The binder covered a patch of short helices and loops, mixing aromatic and charged side chains, on a mitochondrial splicing suppressor 51-like C-terminal domain-containing protein from Saprolegniaceae. All structures and changes in binding described here were computed, not measured.

Target: MWQQPPTTWDDFSRWAAPVLKETAPIEELSYAHSRSMTILKALERAKLLSTPGVQHKKHKTTVAPTKKKLVLHIVGADQREGTSVPATLKVFEVLLAAFGSAGQPDHGYEELVLVLIGPNVEQRLHGTASTSAIPGSDKSVCVVYASELWSEHLAGPMYLSPSAIFCFNAGVWGYDEWLPTFALMMTEEPKTPIVITSYNALEAIDDADCLDDLEMAFVWRWRHEVNAFWCLTQRATQHTLPDRVLNENQSWQCIAATPH

Starting nanobody, numbered sequentially rather than by an antibody scheme: QVQLVESGGGLVQAGGSLRLSCAASGYTIDNSPFGWFRQAPGKEREGVAAMSSSGKRTLYADSVKGRFTISRDKGKNTVYLQMDSLKPEDTATYYCAASTDGRSLGFFDQWGQGTQVTVSS

Predicted complex (target, then binder):
Amino acid sequence: MWQQPPTTWDDFSRWAAPVLKETAPIEELSYAHSRSMTILKALERAKLLSTPGVQHKKHKTTVAPTKKKLVLHIVGADQREGTSVPATLKVFEVLLAAFGSAGQPDHGYEELVLVLIGPNVEQRLHGTASTSAIPGSDKSVCVVYASELWSEHLAGPMYLSPSAIFCFNAGVWGYDEWLPTFALMMTEEPKTPIVITSYNALEAIDDADCLDDLEMAFVWRWRHEVNAFWCLTQRATQHTLPDRVLNENQSWQCIAATPH
Amino acid sequence: QVQLVESGGGLVQAGGSLRLSCAASGYTIDNSPFGWFRQAPGKEREGVAAMSSSGKRTLYADSVKGRFTISRDKGKNTVYLQMDSLKPEDTATYYCAASTDGRSLGFFDQWGQGTQVTVSS
């Protein structure tokens, strides 16, 4: 599962069959699993599906090996990423199952860390970390909740350097206070890919134009494009601008301070 | 408590101008995107113009580009819609709205009561 992600929603049901027992309309599956699949495909594209060059040292040390963690920041998280540990594990269930699956070769990570960061994160969970065994695997998942700005989390005691940052449906154009946050992320974590999704192609273009106003050097790891794992169900809203339908994660793009 | 109050609507001849105002209270206009929407009788509500939280970015519906201008005055905590070269098809109830949930521009959760604009031929 982890080493061979599907390419489209058409392939998803067969790929997810070991985890998902039910059959459902593809629109419903896309609503439930777009976040997991967006993460998995971004990690594949960023070459983060495996640890860098795992070598077995021939000599033994007196120090226990450090657990190899894949740390993901989900910035701007809210109720859609879950308001409890069980709800969050449910949102990301296919990602967790893929991470824990017996892959050949083994990806070399021992723990997946999901750090949910943002002022709309469930406040009663702020500052908590919960570790669970992934069913049928020797791997674990840790969920961290931070009801705070990314800048506040960076300055706090629970900060873990991310392997990748995800900003789902960030609305950068409309919430241009994102720009100081992206500048800080790229200053403090220059190699870390920052994946930004949008509700539609026009919003992704507007977000990209806004990002071009950043007063620092950075690179596009990829330009805005359709995300193959977009949510096929339109988000219910009273009103949109003309030609701006709302499908979660419809478009995506990736920035970082460096090419690598 | 967030409140948005529109004013400045009325009757105007085709080719004329109006300036709509949206006074905000219980909320600072710097903190979210703002939009203007309209609804003509028997039609769905449609987006007309939007502005980013900083005011540096604006969007317009194609039907109003070059004729309408969204702006704001932070000192008065007020957002404006300048409507020039008005046409009979601009006749509608106009609403201001704010997106206060920290999400994209297309999701507005705070609404005014609306102001009527009527453009006579």

## Trial 1: S52T+L105E

With S52T+L105E, the binder likely ranked below the baseline, here the starting design. Neither version could be placed reliably on the target, so no contacts explained these swaps in CDR2 and CDR3. Both were dropped.

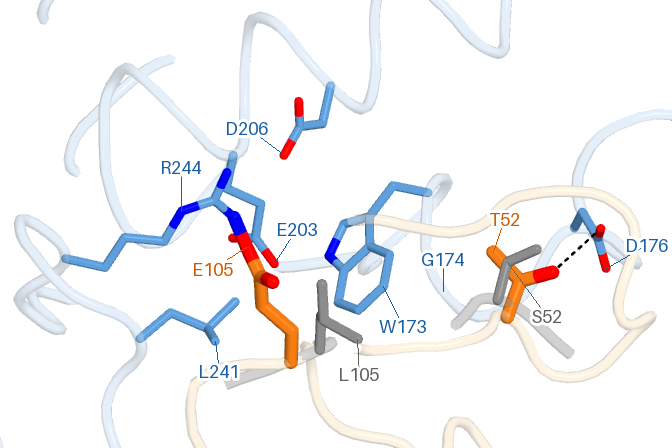
S52T+L105E near target Trp173, Asp176 and Glu203, with old side chains gray, new ones orange and target residues blue, as in every close-up. These views use one predicted model apiece and draw its polar contacts as dashes; a bond that most other predictions lack is treated as absent in the text.

## Trial 2: S52N+R103S

When S52N+R103S was applied, predicted binding went up, and the pair was kept. A well-defined complex emerged, with Asn52 lying against target Trp173 and Gly174 and hydrogen-bonding to Asp176 and the Trp173 backbone. Ser103 only grazed target Tyr175 and Arg235. The amide plausibly anchored CDR2, though removing the arginine may also have helped.

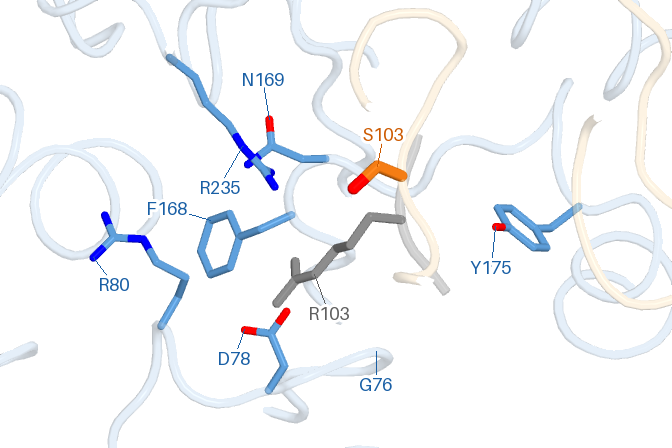
R103S near target Tyr175 and Arg235.

## Trial 3: T58I+F107S

The predicted effect of T58I+F107S on affinity was strongly detrimental. Thr58 in CDR2 had brushed target Trp173, while Phe107 in CDR3 had rested against target Arg235, Thr237 and Leu246. The variant had no dependable placement, leaving the cause unresolved, and was discarded.

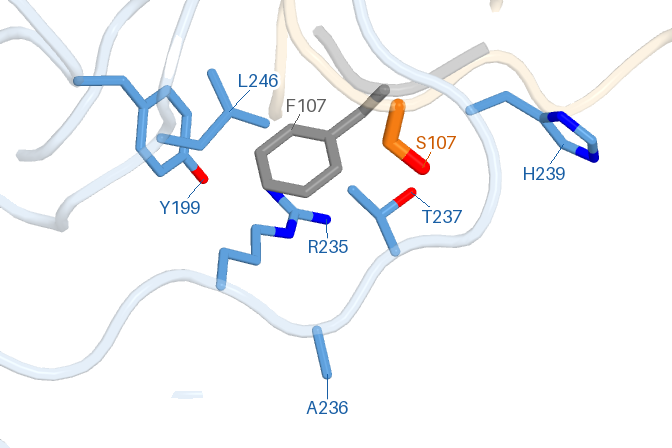
F107S near target Arg235, Thr237 and Leu246.

## Trial 4: S53N+G106Q

With S53N+G106Q, the modelled binder gripped the target far better and became the baseline. Like the serine, Asn53 hydrogen-bonded to target Glu177 and the Gly174 backbone, but it also reached Tyr175 and the Asp176 backbone. Gly106 had skimmed target His239 and Leu246; Gln106 nestled among Glu203, Leu241, Arg244 and Leu246, its backbone bonding to His239. Longer polar side chains apparently filled available space, although the binder's Ser104 lost its packing against target Glu203.

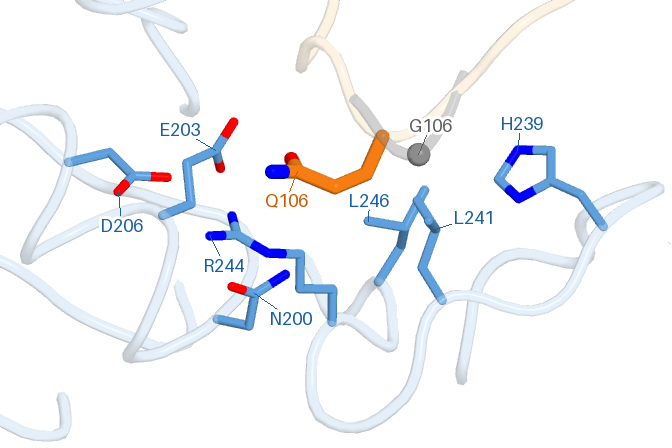
G106Q among target Glu203, His239, Leu241, Arg244 and Leu246.

## Trial 5: R57W+L59F

With R57W+L59F, the binder likely ranked far below the baseline, which stayed. Both CDR2 residues had leaned on target Trp173, and Arg57 had also touched Cys210 and formed a salt bridge with Asp213. Aromatics could not replace that charge, perhaps one reason no reliable complex emerged.

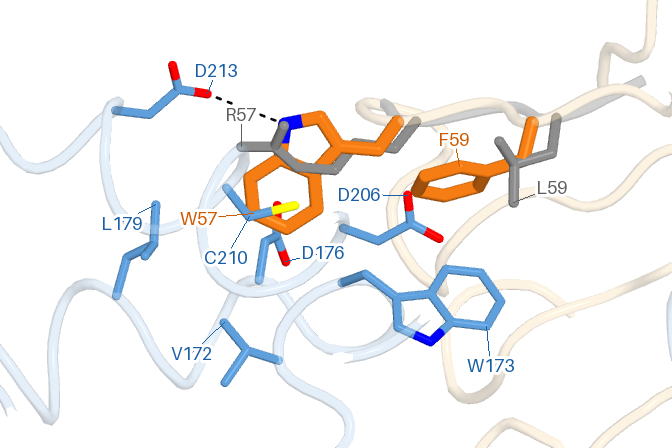
R57W+L59F near target Trp173, Cys210 and Asp213.

## Trial 6: S99L+G102S

Applying S99L+G102S to CDR3 sent predicted binding sharply down, so neither swap stayed. Leu99 lay against target Tyr175 without serine's backbone hydrogen bond, and Ser102 bonded to target Asn120, whereas glycine had grazed Tyr175. The binder shifted, losing contacts that included its Asp101 salt bridge to target Arg235 and bringing its Asp62 near target Asp243. Added bulk may have displaced the loop.

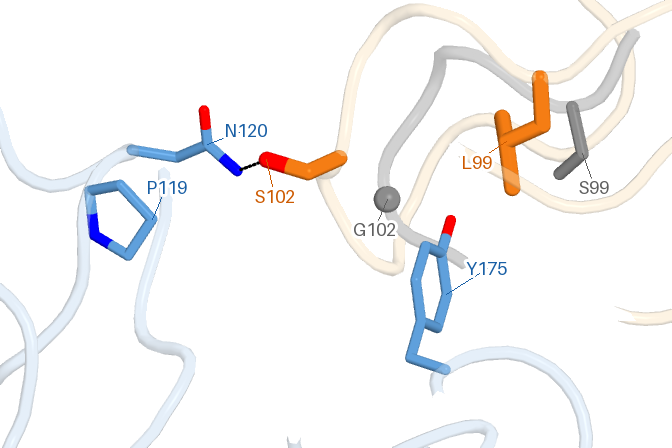
S99L+G102S near target Asn120 and Tyr175.

## Trial 7: S99D+S104F

For S99D+S104F, the expected effect on affinity was detrimental, and the baseline stood. Asp99 kept the backbone bond to target Tyr175. Ser104 had touched target Tyr199 and hydrogen-bonded to Glu203, but Phe104 lay against Trp173 and Gly174 instead. The ring may have crowded CDR3, since the binder's Leu105 lost target Trp173 and its Ser103 lost a bond to target Arg235.

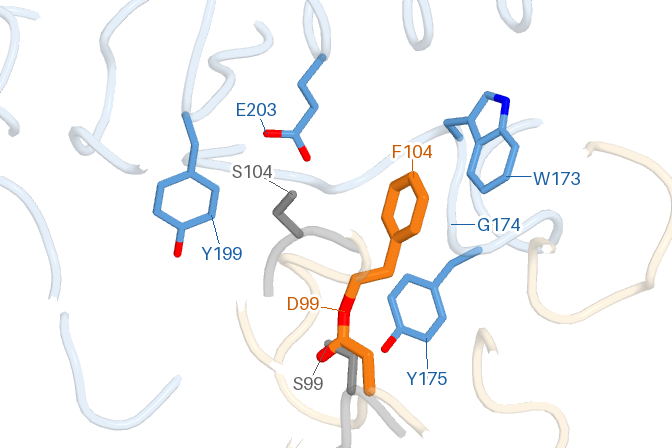
S99D+S104F near target Trp173, Tyr175, Tyr199 and Glu203.

## Trial 8: S54K+S103E

With S54K+S103E, the binder was predicted to grip about the same, and the pair was not adopted. Lys54 in CDR2 traded a hydrogen bond to target Asp176 for a salt bridge with Glu177. Ser103 had hydrogen-bonded to target Arg235; Glu103 formed salt bridges with Arg235 and Arg80 but approached Asp78. Repulsion and the cost of shedding water may have offset the new charge pairs.

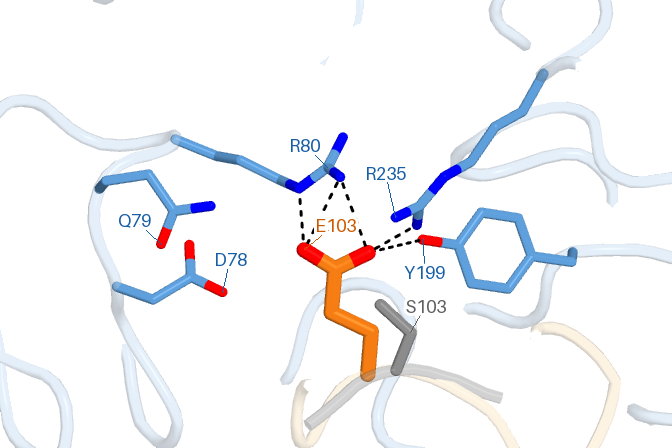
S103E near target Asp78, Arg80 and Arg235.

## Trial 9: R57M+T58F

With R57M+T58F, the binder likely fell far below the baseline and was set aside. Its position on the target became uncertain. Methionine resembles arginine's greasy stem but cannot pair with target Asp213, again suggesting that the charge mattered. A bulky ring replacing Thr58, which had only skirted target Trp173, could also have contributed.

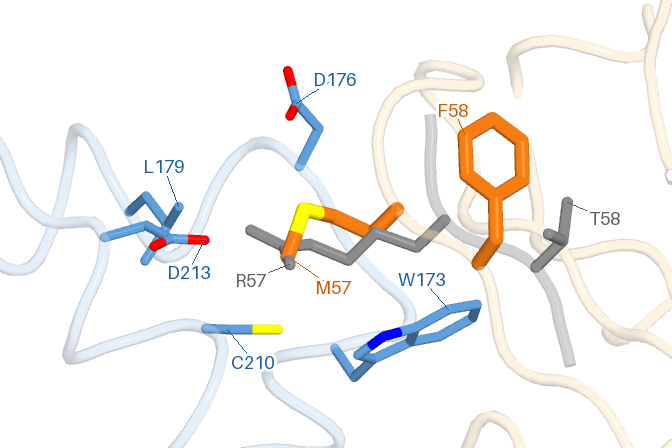
R57M+T58F near target Trp173 and Asp213.

## Trial 10: N52V+F107L

Once N52V+F107L was applied, predicted binding dropped steeply, and the baseline remained. No trustworthy placement was found. Valine lacks the amide that had bonded to target Trp173 and Asp176, a plausible cause, though leucine also replaced a ring resting against target Arg235 and Leu246.

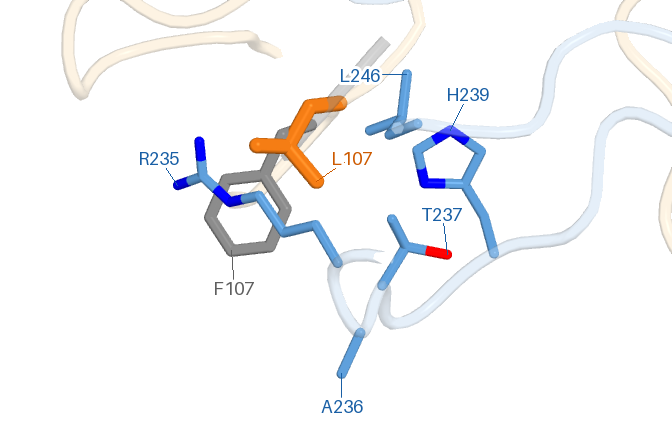
F107L near target Arg235 and Leu246.

## Trial 11: S54G+F107S

The computed effect of S54G+F107S on affinity was beneficial, and both swaps were carried forward. Gly54 gave up the hydrogen bond to target Asp176, and Ser107 touched target Thr237 rather than Arg235 and Leu246. The binder's Asp101 lost its salt bridge, but its Lys56, Leu105 and Gln106 gained target Asp176, Arg244 and Tyr199, respectively. Smaller side chains perhaps let the loops resettle. F107S had fared badly alongside T58I, so its effect seemed to depend on context, or Ile58 had caused that loss.

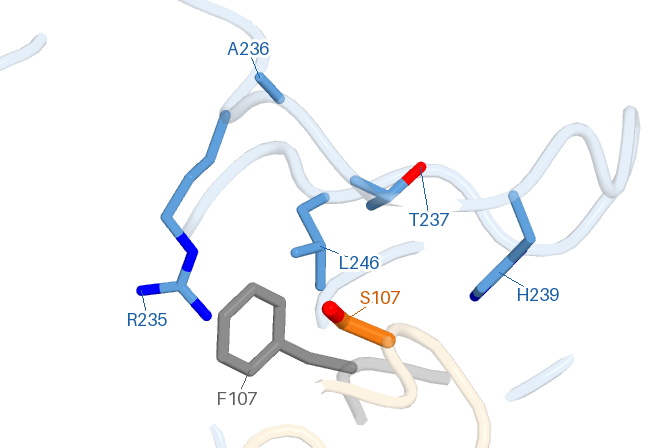
F107S near target Arg235, Thr237 and Leu246.

## Trial 12: P33A+K56R

With P33A+K56R, the modelled grip was far worse, and neither swap was retained. Pro33 in CDR1 had sat against target Gly174 and Tyr175, and Lys56 in CDR2 against target Asp176. The variant could not be positioned reliably. Since arginine preserved the charge, losing proline's rigid ring seemed the likelier cause.

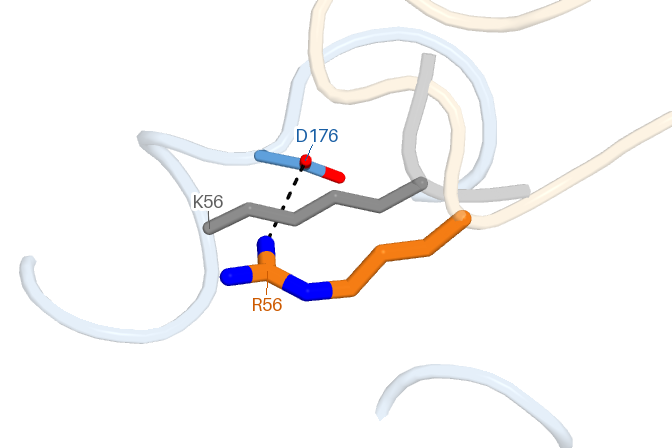
K56R beside target Asp176.

## Trial 13: T58R+Q106V

With T58R+Q106V, the binder likely ranked well beneath the baseline, which was kept. Arg58, like threonine, hardly met target Trp173. Val106 still touched target Tyr199 and Leu246 but lost glutamine's hydrogen bonds to Glu203, Arg244 and His239. That pointed to a need for polar reach, although every variant altering Thr58 had also done badly.

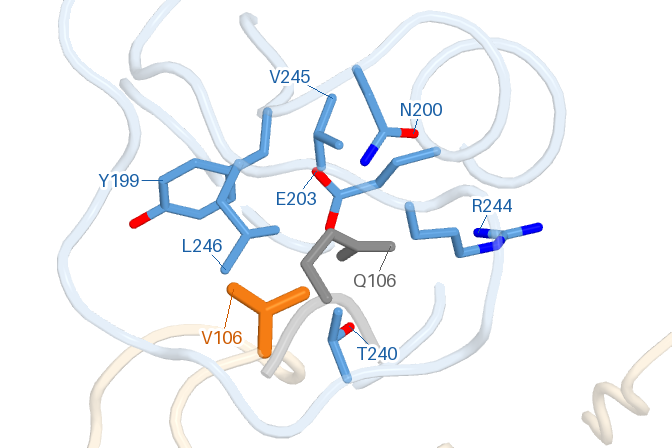
Q106V near target Tyr199, Glu203, Arg244 and Leu246.

## Trial 14: P33T+R57V

Introducing P33T+R57V lowered predicted binding greatly, so it was abandoned. It removed both the proline ring against target Gly174 and Tyr175 and the charge paired with target Asp213. Either loss might explain why no convincing complex formed.

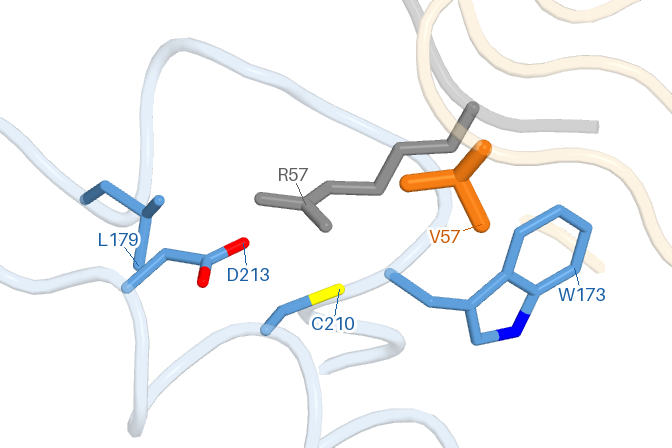
R57V near target Trp173, Cys210 and Asp213.

## Trial 15: S32R+L105E

The predicted effect of S32R+L105E on affinity was severely detrimental, leaving the baseline unchanged. Position 32 in CDR1 only brushed target Tyr175 either way. Leu105 had lain against target Trp173 and Arg244; Glu105 kept Trp173 but sat near the acidic Glu203 and Asp206. Repulsion was a likely cause, and the neighboring Gln106 lost its bond to target Glu203.

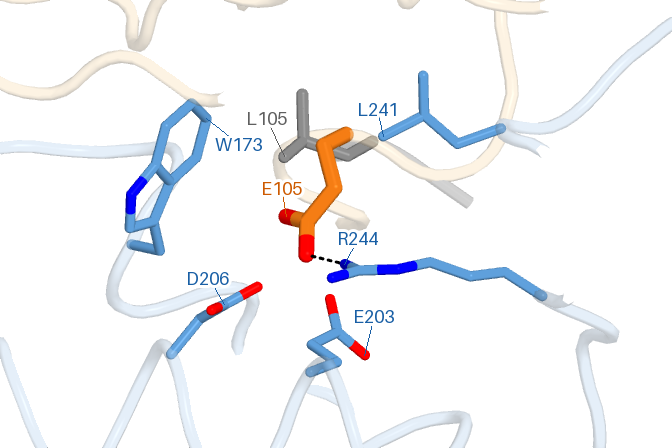
L105E near target Trp173, Glu203, Asp206 and Arg244.

## Trial 16: P33A+N52G

With P33A+N52G, the binder was expected to grip far worse, and the pair was rejected. Its placement became unreliable. Both original residues had touched target Gly174, and Asn52 had bonded to Trp173 and Asp176, so trimming them probably stripped support from that stretch.

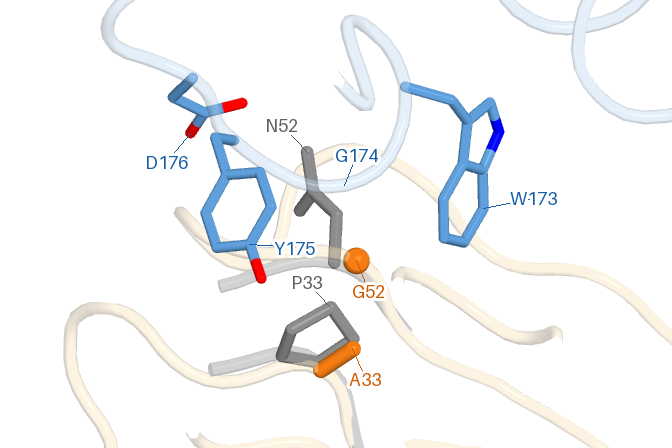
P33A+N52G laid onto the earlier design's pose, beside target Trp173, Gly174, Tyr175 and Asp176.

## The best design and the target's preferences

The best design came from trial 11 and carried S52N+S53N+S54G+R103S+G106Q+F107S. It had a well-defined modelled interface and was predicted to bind far better than the start.

Final sequence: QVQLVESGGGLVQAGGSLRLSCAASGYTIDNSPFGWFRQAPGKEREGVAAMNNGGKRTLYADSVKGRFTISRDKGKNTVYLQMDSLKPEDTATYYCAASTDGSSLQSFDQWGQGTQVTVSS

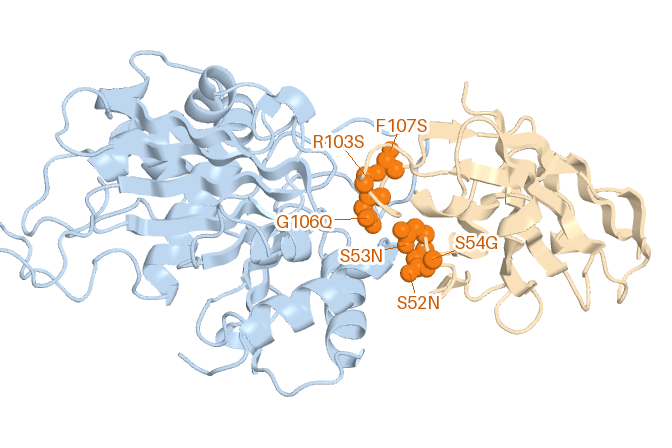
The whole final complex, with the target pale blue, the binder pale orange and side chains differing from the start as orange spheres.

Because swaps came in pairs, individual roles remained inferences. Along the target's Trp173 to Glu177 stretch, the predictions favored hydrogen-bonding amides at binder positions 52 and 53, with Pro33 and Leu59 supplying nonpolar contact. They also favored the long, positive Arg57 facing target Asp213.

In CDR3, they favored nonpolar Leu105 against target Trp173 and Arg244, and a long, neutral, polar Gln106 reaching target Glu203 and Arg244. Small residues sufficed at binder positions 54, 103 and 107, and extra salt bridges brought no predicted gain.

The predictions argued against an acid at binder position 105, added bulk at 58, 102 or 104, and giving up Pro33, Asn52, Arg57 or Gln106.